Designing a minibinder against acylphosphatase

A loop phenylalanine marks this site on acylphosphatase, with a glycine, several arginines and a short glutamate-bearing stretch of helix nearby. A 63-residue minibinder faces it with the first two of its three helices.

Target sequence: MENNGKKRVAMRVHGKVQGVFFRASTEEKAQELGLTGFVQNEPDGTVYLEAEGSPEALKQLEQWAQDGPRRAQVKQVEVEEKDSLEGFEKFEQRR

Starting binder sequence: SLSPEEKKIAKETIEFMRNYVKKAPPEEFEKIIANFRDDLSVYPPELQEYLMSELKEIIAEAQ

Modelled complex:
Amino acid sequence: MENNGKKRVAMRVHGKVQGVFFRASTEEKAQELGLTGFVQNEPDGTVYLEAEGSPEALKQLEQWAQDGPRRAQVKQVEVEEKDSLEGFEKFEQRR
Amino acid sequence: SLSPEEKKIAKETIEFMRNYVKKAPPEEFEKIIANFRDDLSVYPPELQEYLMSELKEIIAEAQ
Repeated sequence: MENNGKKRVAMRVHGKVQGVFFRASTEEKAQELGLTGFVQNEPDGTVYLEAEGSPEALKQLEQWAQDGPRRAQVKQVEVEEKDSLEGFEKFEQRR
Repeated sequence: SLSPEEKKIAKETIEFMRNYVKKAPPEEFEKIIANFRDDLSVYPPELQEYLMSELKEIIAEAQ
């Protein structure tokens, strides 16, 4: 099934970004924007997420991630558009 | 005892927890506890214990 207009984007967030409720805050923002996907903490200290939805909603999530939640100190957000959709049905936190 | 900085962190964290739990369906509460415990693990044990106790109270009140 093809979803015209939807994209899948991966983001890796660097900085002081774990232990500041980044995953929970990302989930809330993504759900507000109508995006599906997941967010998780990585062993290297980064936060990794994938999101699917409209290019406009994805851009808004990326812009939000540049700041993150109140206690986060975001140094960099790496963004990669993926080649195909995974078909995520909701946005959720992963461990 | 908690420093002035730790008291501010605790107040802000509790407010975030209340708002998050308020929006969550009850079947997610065990997952919520686990996820918050992971995030709180960066704090000293006294602060972790305090905040986890507050989270469990918030969840109990929501049930």

All structures and binding effects described here are computed, and none comes from an experiment. Each candidate carries mutations in the binder and is compared with the baseline, the best design so far.

1. Ile9→Val, Phe16→Tyr and Asp39→Ser are made together. Ile9 grazes target Arg71, Phe16 rests on target Phe21 and Ala24, and Asp39 lies against target Gly19 and Phe21 while pairing with Arg23. The combination is predicted to be severely damaging, and no reliable complex emerges. Losing the salt bridge may contribute, but the three effects cannot be separated.

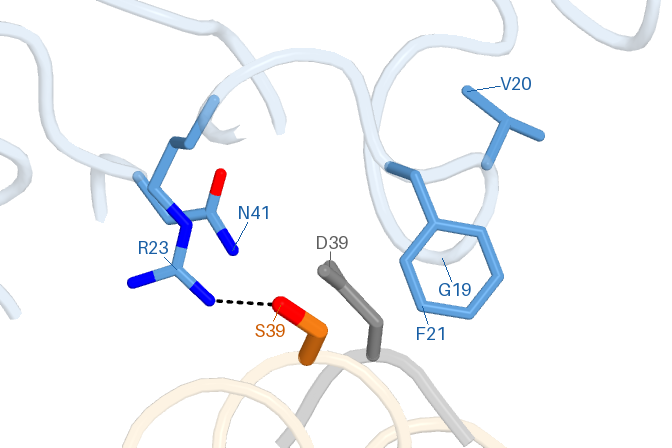
Asp39→Ser beside target Gly19, Phe21 and Arg23, with the old side chain gray, the new one orange and target residues blue. Here and below, any dashes link polar atoms that lie close in one sampled model; the description keeps to bonds found in a majority of the models.

2. Tyr20→Gly removes a side chain that touches target Ala24 and Glu28 and hydrogen-bonds to Glu27 and Gln93. This is predicted to be strongly damaging. Glycine makes no stable contact, and several interactions elsewhere disappear, suggesting that the ring helps to seat the binder.

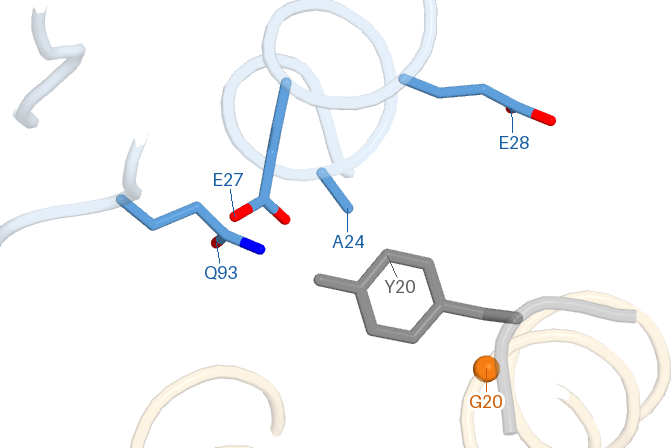
Tyr20→Gly with target Ala24, Glu27, Glu28 and Gln93.

3. Asn35→Leu replaces a residue that hydrogen-bonds to target Arg23 through both backbone and side chain. Predicted to be highly advantageous, this candidate becomes the baseline. Leucine keeps the backbone bond and settles against target Gln93 and Arg95, while binder Met17 gains contact with target Phe21. The added packing probably helps, since even polar side chains offer carbon surfaces to lean on.

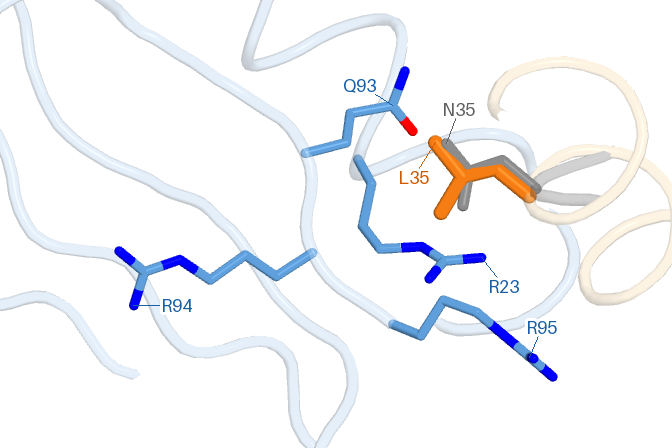
Asn35→Leu among target Arg23, Gln93 and Arg95.

4. Asp39→Ile alters a residue that now hydrogen-bonds to the target backbone at Gly19, Val20 and Phe21, besides pairing with Arg23. The mutation is predicted to be severely damaging. The binder cannot be placed with confidence, plausibly because a hydrocarbon side chain supplies neither hydrogen bonds nor charge.

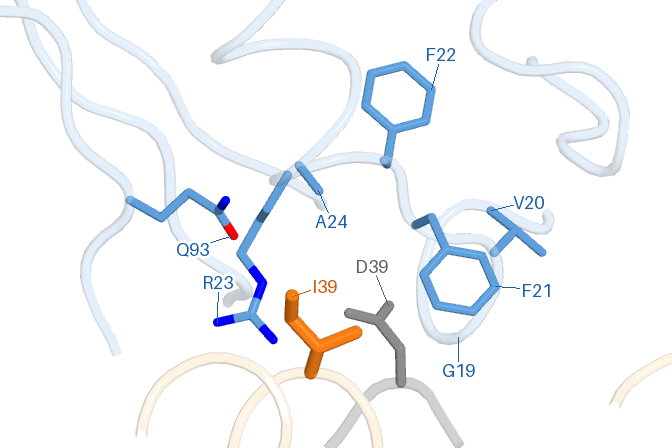
Asp39→Ile beside target Gly19, Val20, Phe21 and Arg23.

5. Met17→Val accompanies Tyr20→Met. Met17 touches target Phe21, while Tyr20 spans target Ala24, Glu27 and Glu28 and bonds to Glu27 and Gln93. The pair is predicted to be very damaging. Val17 still reaches the target's Phe21, but Met20 only brushes that ring and abandons the tyrosine's partners, which may be the greater loss.

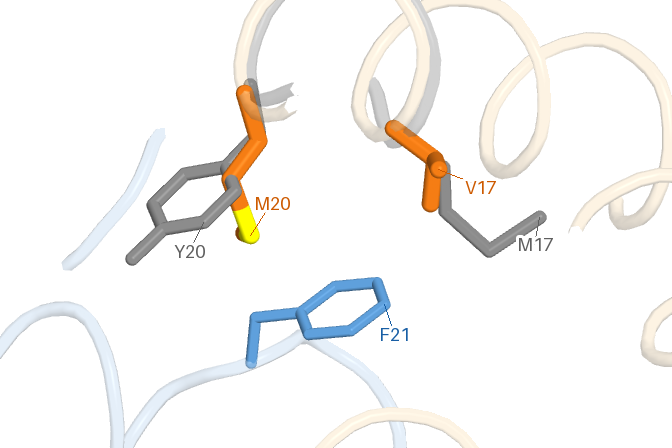
Tyr20→Met and Met17→Val near target Phe21, with the old binder laid onto the new pose.

6. Asp39→Tyr puts an aromatic ring in place of the carboxylate held by the target's loop backbone and Arg23. A strongly damaging effect is predicted, with no dependable binding arrangement. Tyrosine can form hydrogen bonds, but it is uncharged and probably too bulky for this position.

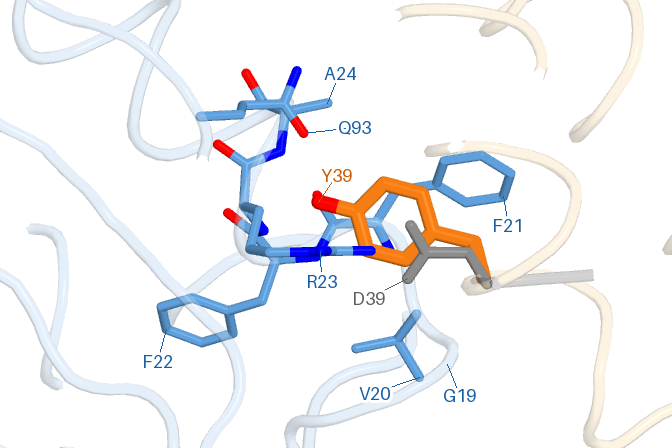
Asp39→Tyr laid onto the earlier design's pose, near target Gly19, Val20, Phe21 and Arg23.

7. Thr13→Ser is paired with Leu35→Asp. Thr13 touches target Phe21, and Leu35 lies against target Gln93 and Arg95. Together they are predicted to be advantageous, and both enter the baseline. Ser13 retains the ring contact, while Asp35 both touches and hydrogen-bonds to target Gln93, despite the like charge of target Glu27 nearby. Binder Lys31 gains a salt bridge to that glutamate. The new polar contacts may explain the gain, though neither mutation can be credited alone.

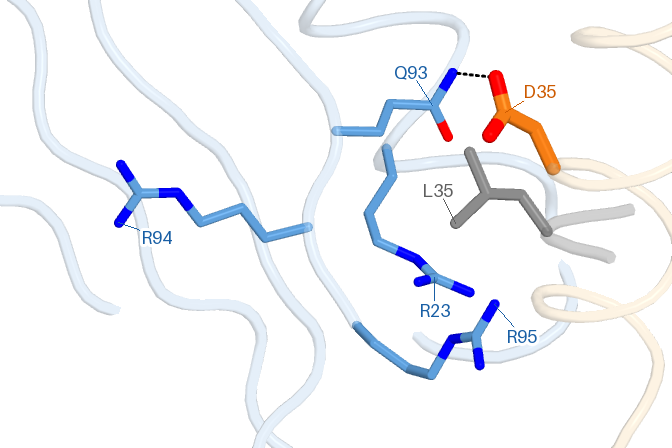
Leu35→Asp among target Arg23, Gln93 and Arg95.

8. This candidate combines Met17→Gln, Asp35→Leu and Glu57→Lys. Met17 meets target Phe21, Asp35 bonds to target Gln93, and Glu57, on helix 3, has no stable target partner. The set is predicted to be highly damaging. Gln17 only skims the ring, Leu35 recovers its earlier packing, and binder Lys23, Lys31 and Asp38 lose salt bridges to target Glu28, Glu27 and Arg23, respectively. Those indirect losses could account for the decline.

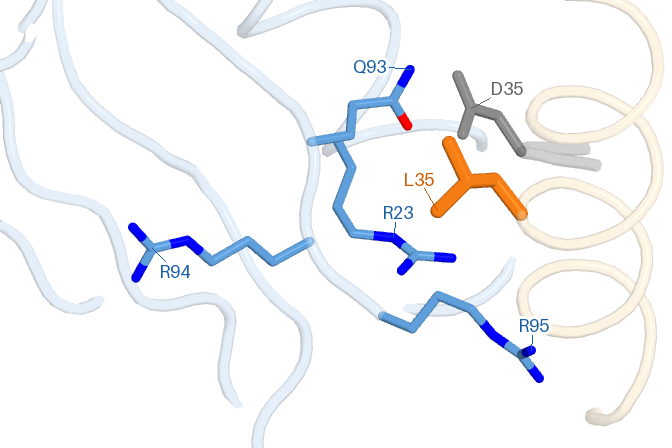
Asp35→Leu with target Arg23, Gln93 and Arg95.

9. Phe16→Met comes with Asp38→Arg. Phe16 contacts target Phe21, while Asp38 pairs with target Arg23 and leans on Arg95. The result is predicted to be strongly damaging. Met16 keeps the ring contact, although binder Met17 loses its own. Arg38 bonds to target Gln93 but brings positive charge beside target Arg23, so repulsion is a likely contributor.

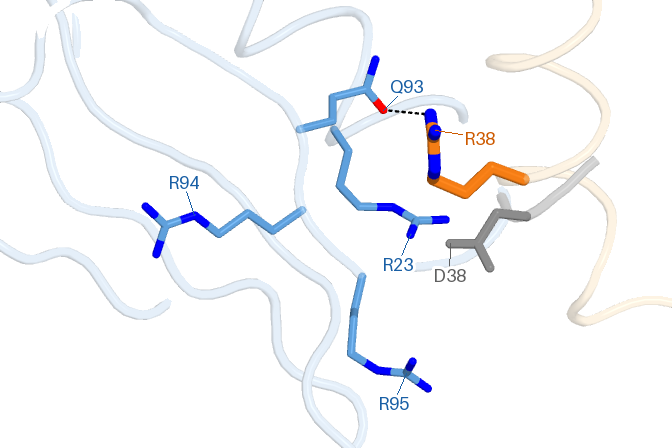
Asp38→Arg beside target Arg23, Gln93 and Arg95.

10. Asp39→Asn exchanges an acid for an amide of similar size, at a residue bonded to the backbone of target Val20 and Phe21 and paired with Arg23. Even this small change is predicted to be severely damaging. Asn39 touches target Phe21 and Arg23 and bonds to Gln93, but the backbone bonds and salt bridge are gone. The carboxylate itself therefore appears to matter, as it accepts hydrogen bonds at both oxygens and complements a nearby positive charge.

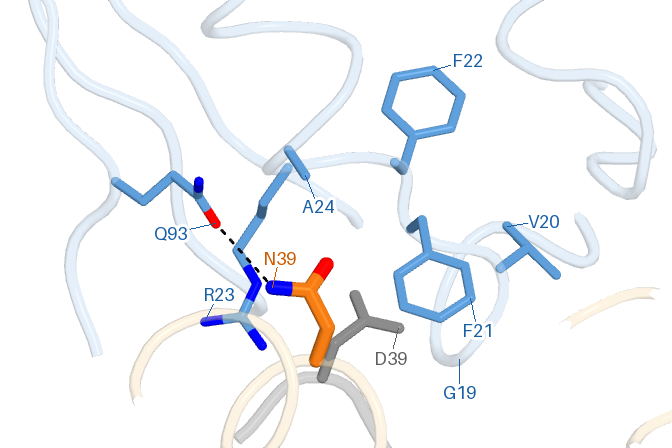
Asp39→Asn with target Val20, Phe21, Arg23 and Gln93.

11. Met17→Val, Asp39→Ile and Val42→Asn are combined. Met17 rests on target Phe21, Asp39 grips the target's loop backbone, and Val42 grazes target Gln18 and Gly19. This candidate is predicted to be very damaging and yields no reliable complex. Isoleucine at position 39 has the same effect alone in candidate 4, so little can be inferred about the other mutations.

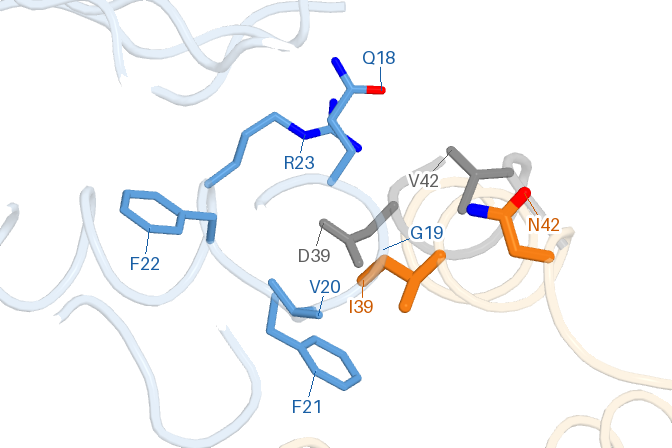
Asp39→Ile and Val42→Asn near target Gln18, Gly19, Phe21 and Arg23.

12. Lys23→Ala, Phe36→Met and Tyr43→Leu alter, respectively, a salt bridge to target Glu28, a contact with target Phe21, and packing and a backbone hydrogen bond at target Gly19. The predicted effect is damaging. Met36 still meets the ring, but Ala23 has no stable partner and Leu43 scarcely reaches the glycine. New packing elsewhere apparently fails to make up for the lost polar bonds.

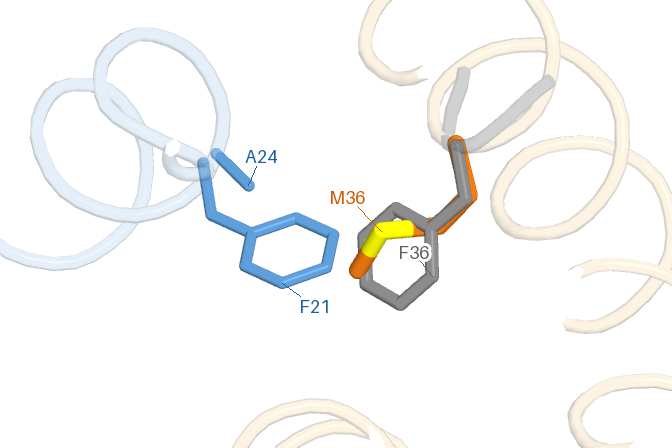
Phe36→Met beside target Phe21 and Ala24.

13. Tyr43→Phe deletes the hydroxyl from a binder loop residue that lies against target Gly19 and bonds to its backbone. The deletion is predicted to be highly damaging. Phe43 only brushes target Gly19 and Arg71, and binder Lys23, Asp35 and Asp38 lose interactions. The hydroxyl's bond probably helps to align the wider interface.

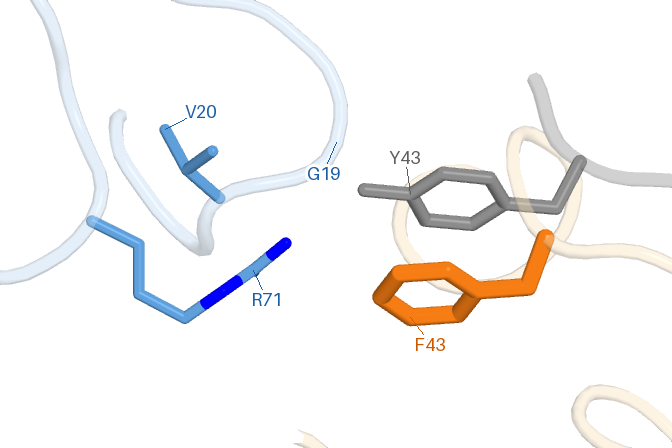
Tyr43→Phe with target Gly19, Val20 and Arg71.

14. Phe16→Tyr and Leu40→Val change residues touching target Phe21, while Lys23→Asn changes the partner of target Glu28. The trio is predicted to be tolerated, with essentially no change, and the baseline stays. Tyr16 and Val40 both keep the ring contact. Tyr16 adds a hydrogen bond to target Ser25, perhaps offsetting the salt bridge that Asn23 cannot make.

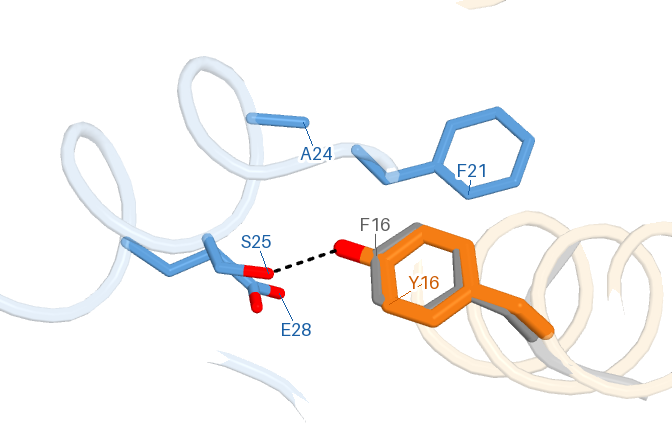
Phe16→Tyr near target Phe21, Ala24, Ser25 and Glu28.

15. Ile9→Met, Ser13→Arg and Asp38→Arg come together. Ile9 skims target Arg71, Ser13 touches target Phe21, and Asp38 pairs with target Arg23. They are predicted to be strongly damaging. Met9 has no stable contact, whereas Arg13 keeps the ring contact and bonds to the backbone of target Gly19. Arg38 again sits near target Arg23, supporting repulsion as an explanation without isolating it.

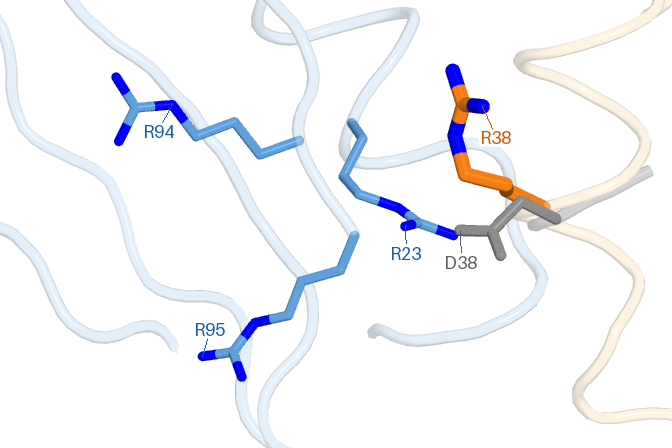
Asp38→Arg with target Arg23, Arg94 and Arg95.

16. Met17→Gln is joined by Gln48→Leu and Glu49→Asn. Met17 lies against target Phe21, while the other two, on helix 3, make no stable target contact. The combination is predicted to be advantageous and becomes the baseline. Gln17 only grazes the ring, and Leu48 and Asn49 gain no target partners, so these contacts do not explain the improvement.

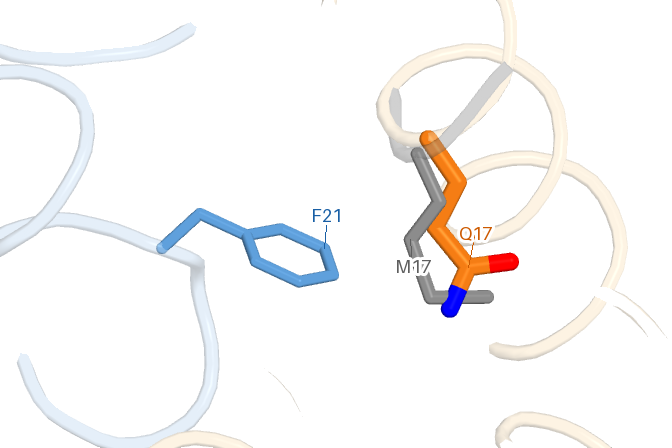
Met17→Gln beside target Phe21.

Candidate 16 is the best design overall and is predicted to be a large improvement on the start. It carries Thr13→Ser, Met17→Gln, Asn35→Asp (by way of leucine), Gln48→Leu and Glu49→Asn.

Final binder sequence: SLSPEEKKIAKESIEFQRNYVKKAPPEEFEKIIADFRDDLSVYPPELLNYLMSELKEIIAEAQ

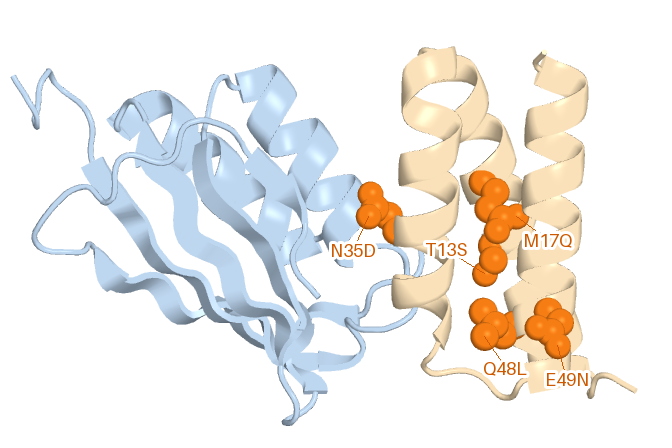
The final complex, with the target pale blue, the binder pale orange and side chains that differ from the start as orange spheres.

The predictions favor a binder that surrounds target Phe21 and hydrogen-bonds to the backbone of its loop. Binder positions 13, 16, 36 and 40 enclose the ring, with a small side chain at 13 and aromatic or aliphatic ones at the others. There is some latitude here, since Tyr16 and Val40 are tolerated in combination. The backbone bonds are more exacting, calling for aspartate at binder position 39 and tyrosine at 43. Binder Tyr20 is also worth keeping against the target helix at Ala24.

Around this core, the predictions favor complementary charges: binder Asp38 facing target Arg23 and Arg95, binder Glu12 and Glu15 facing target Arg71 and Arg70, and binder Lys23 and Lys31 facing target Glu28 and Glu27. Binder position 35 does well with a side chain that reaches target Gln93, as leucine and aspartate both do, and the final aspartate also pairs with target Arg95. The binder changes to avoid are replacing Asp39, removing the ring of Tyr20 or the hydroxyl of Tyr43, and probably placing a positive charge at position 38.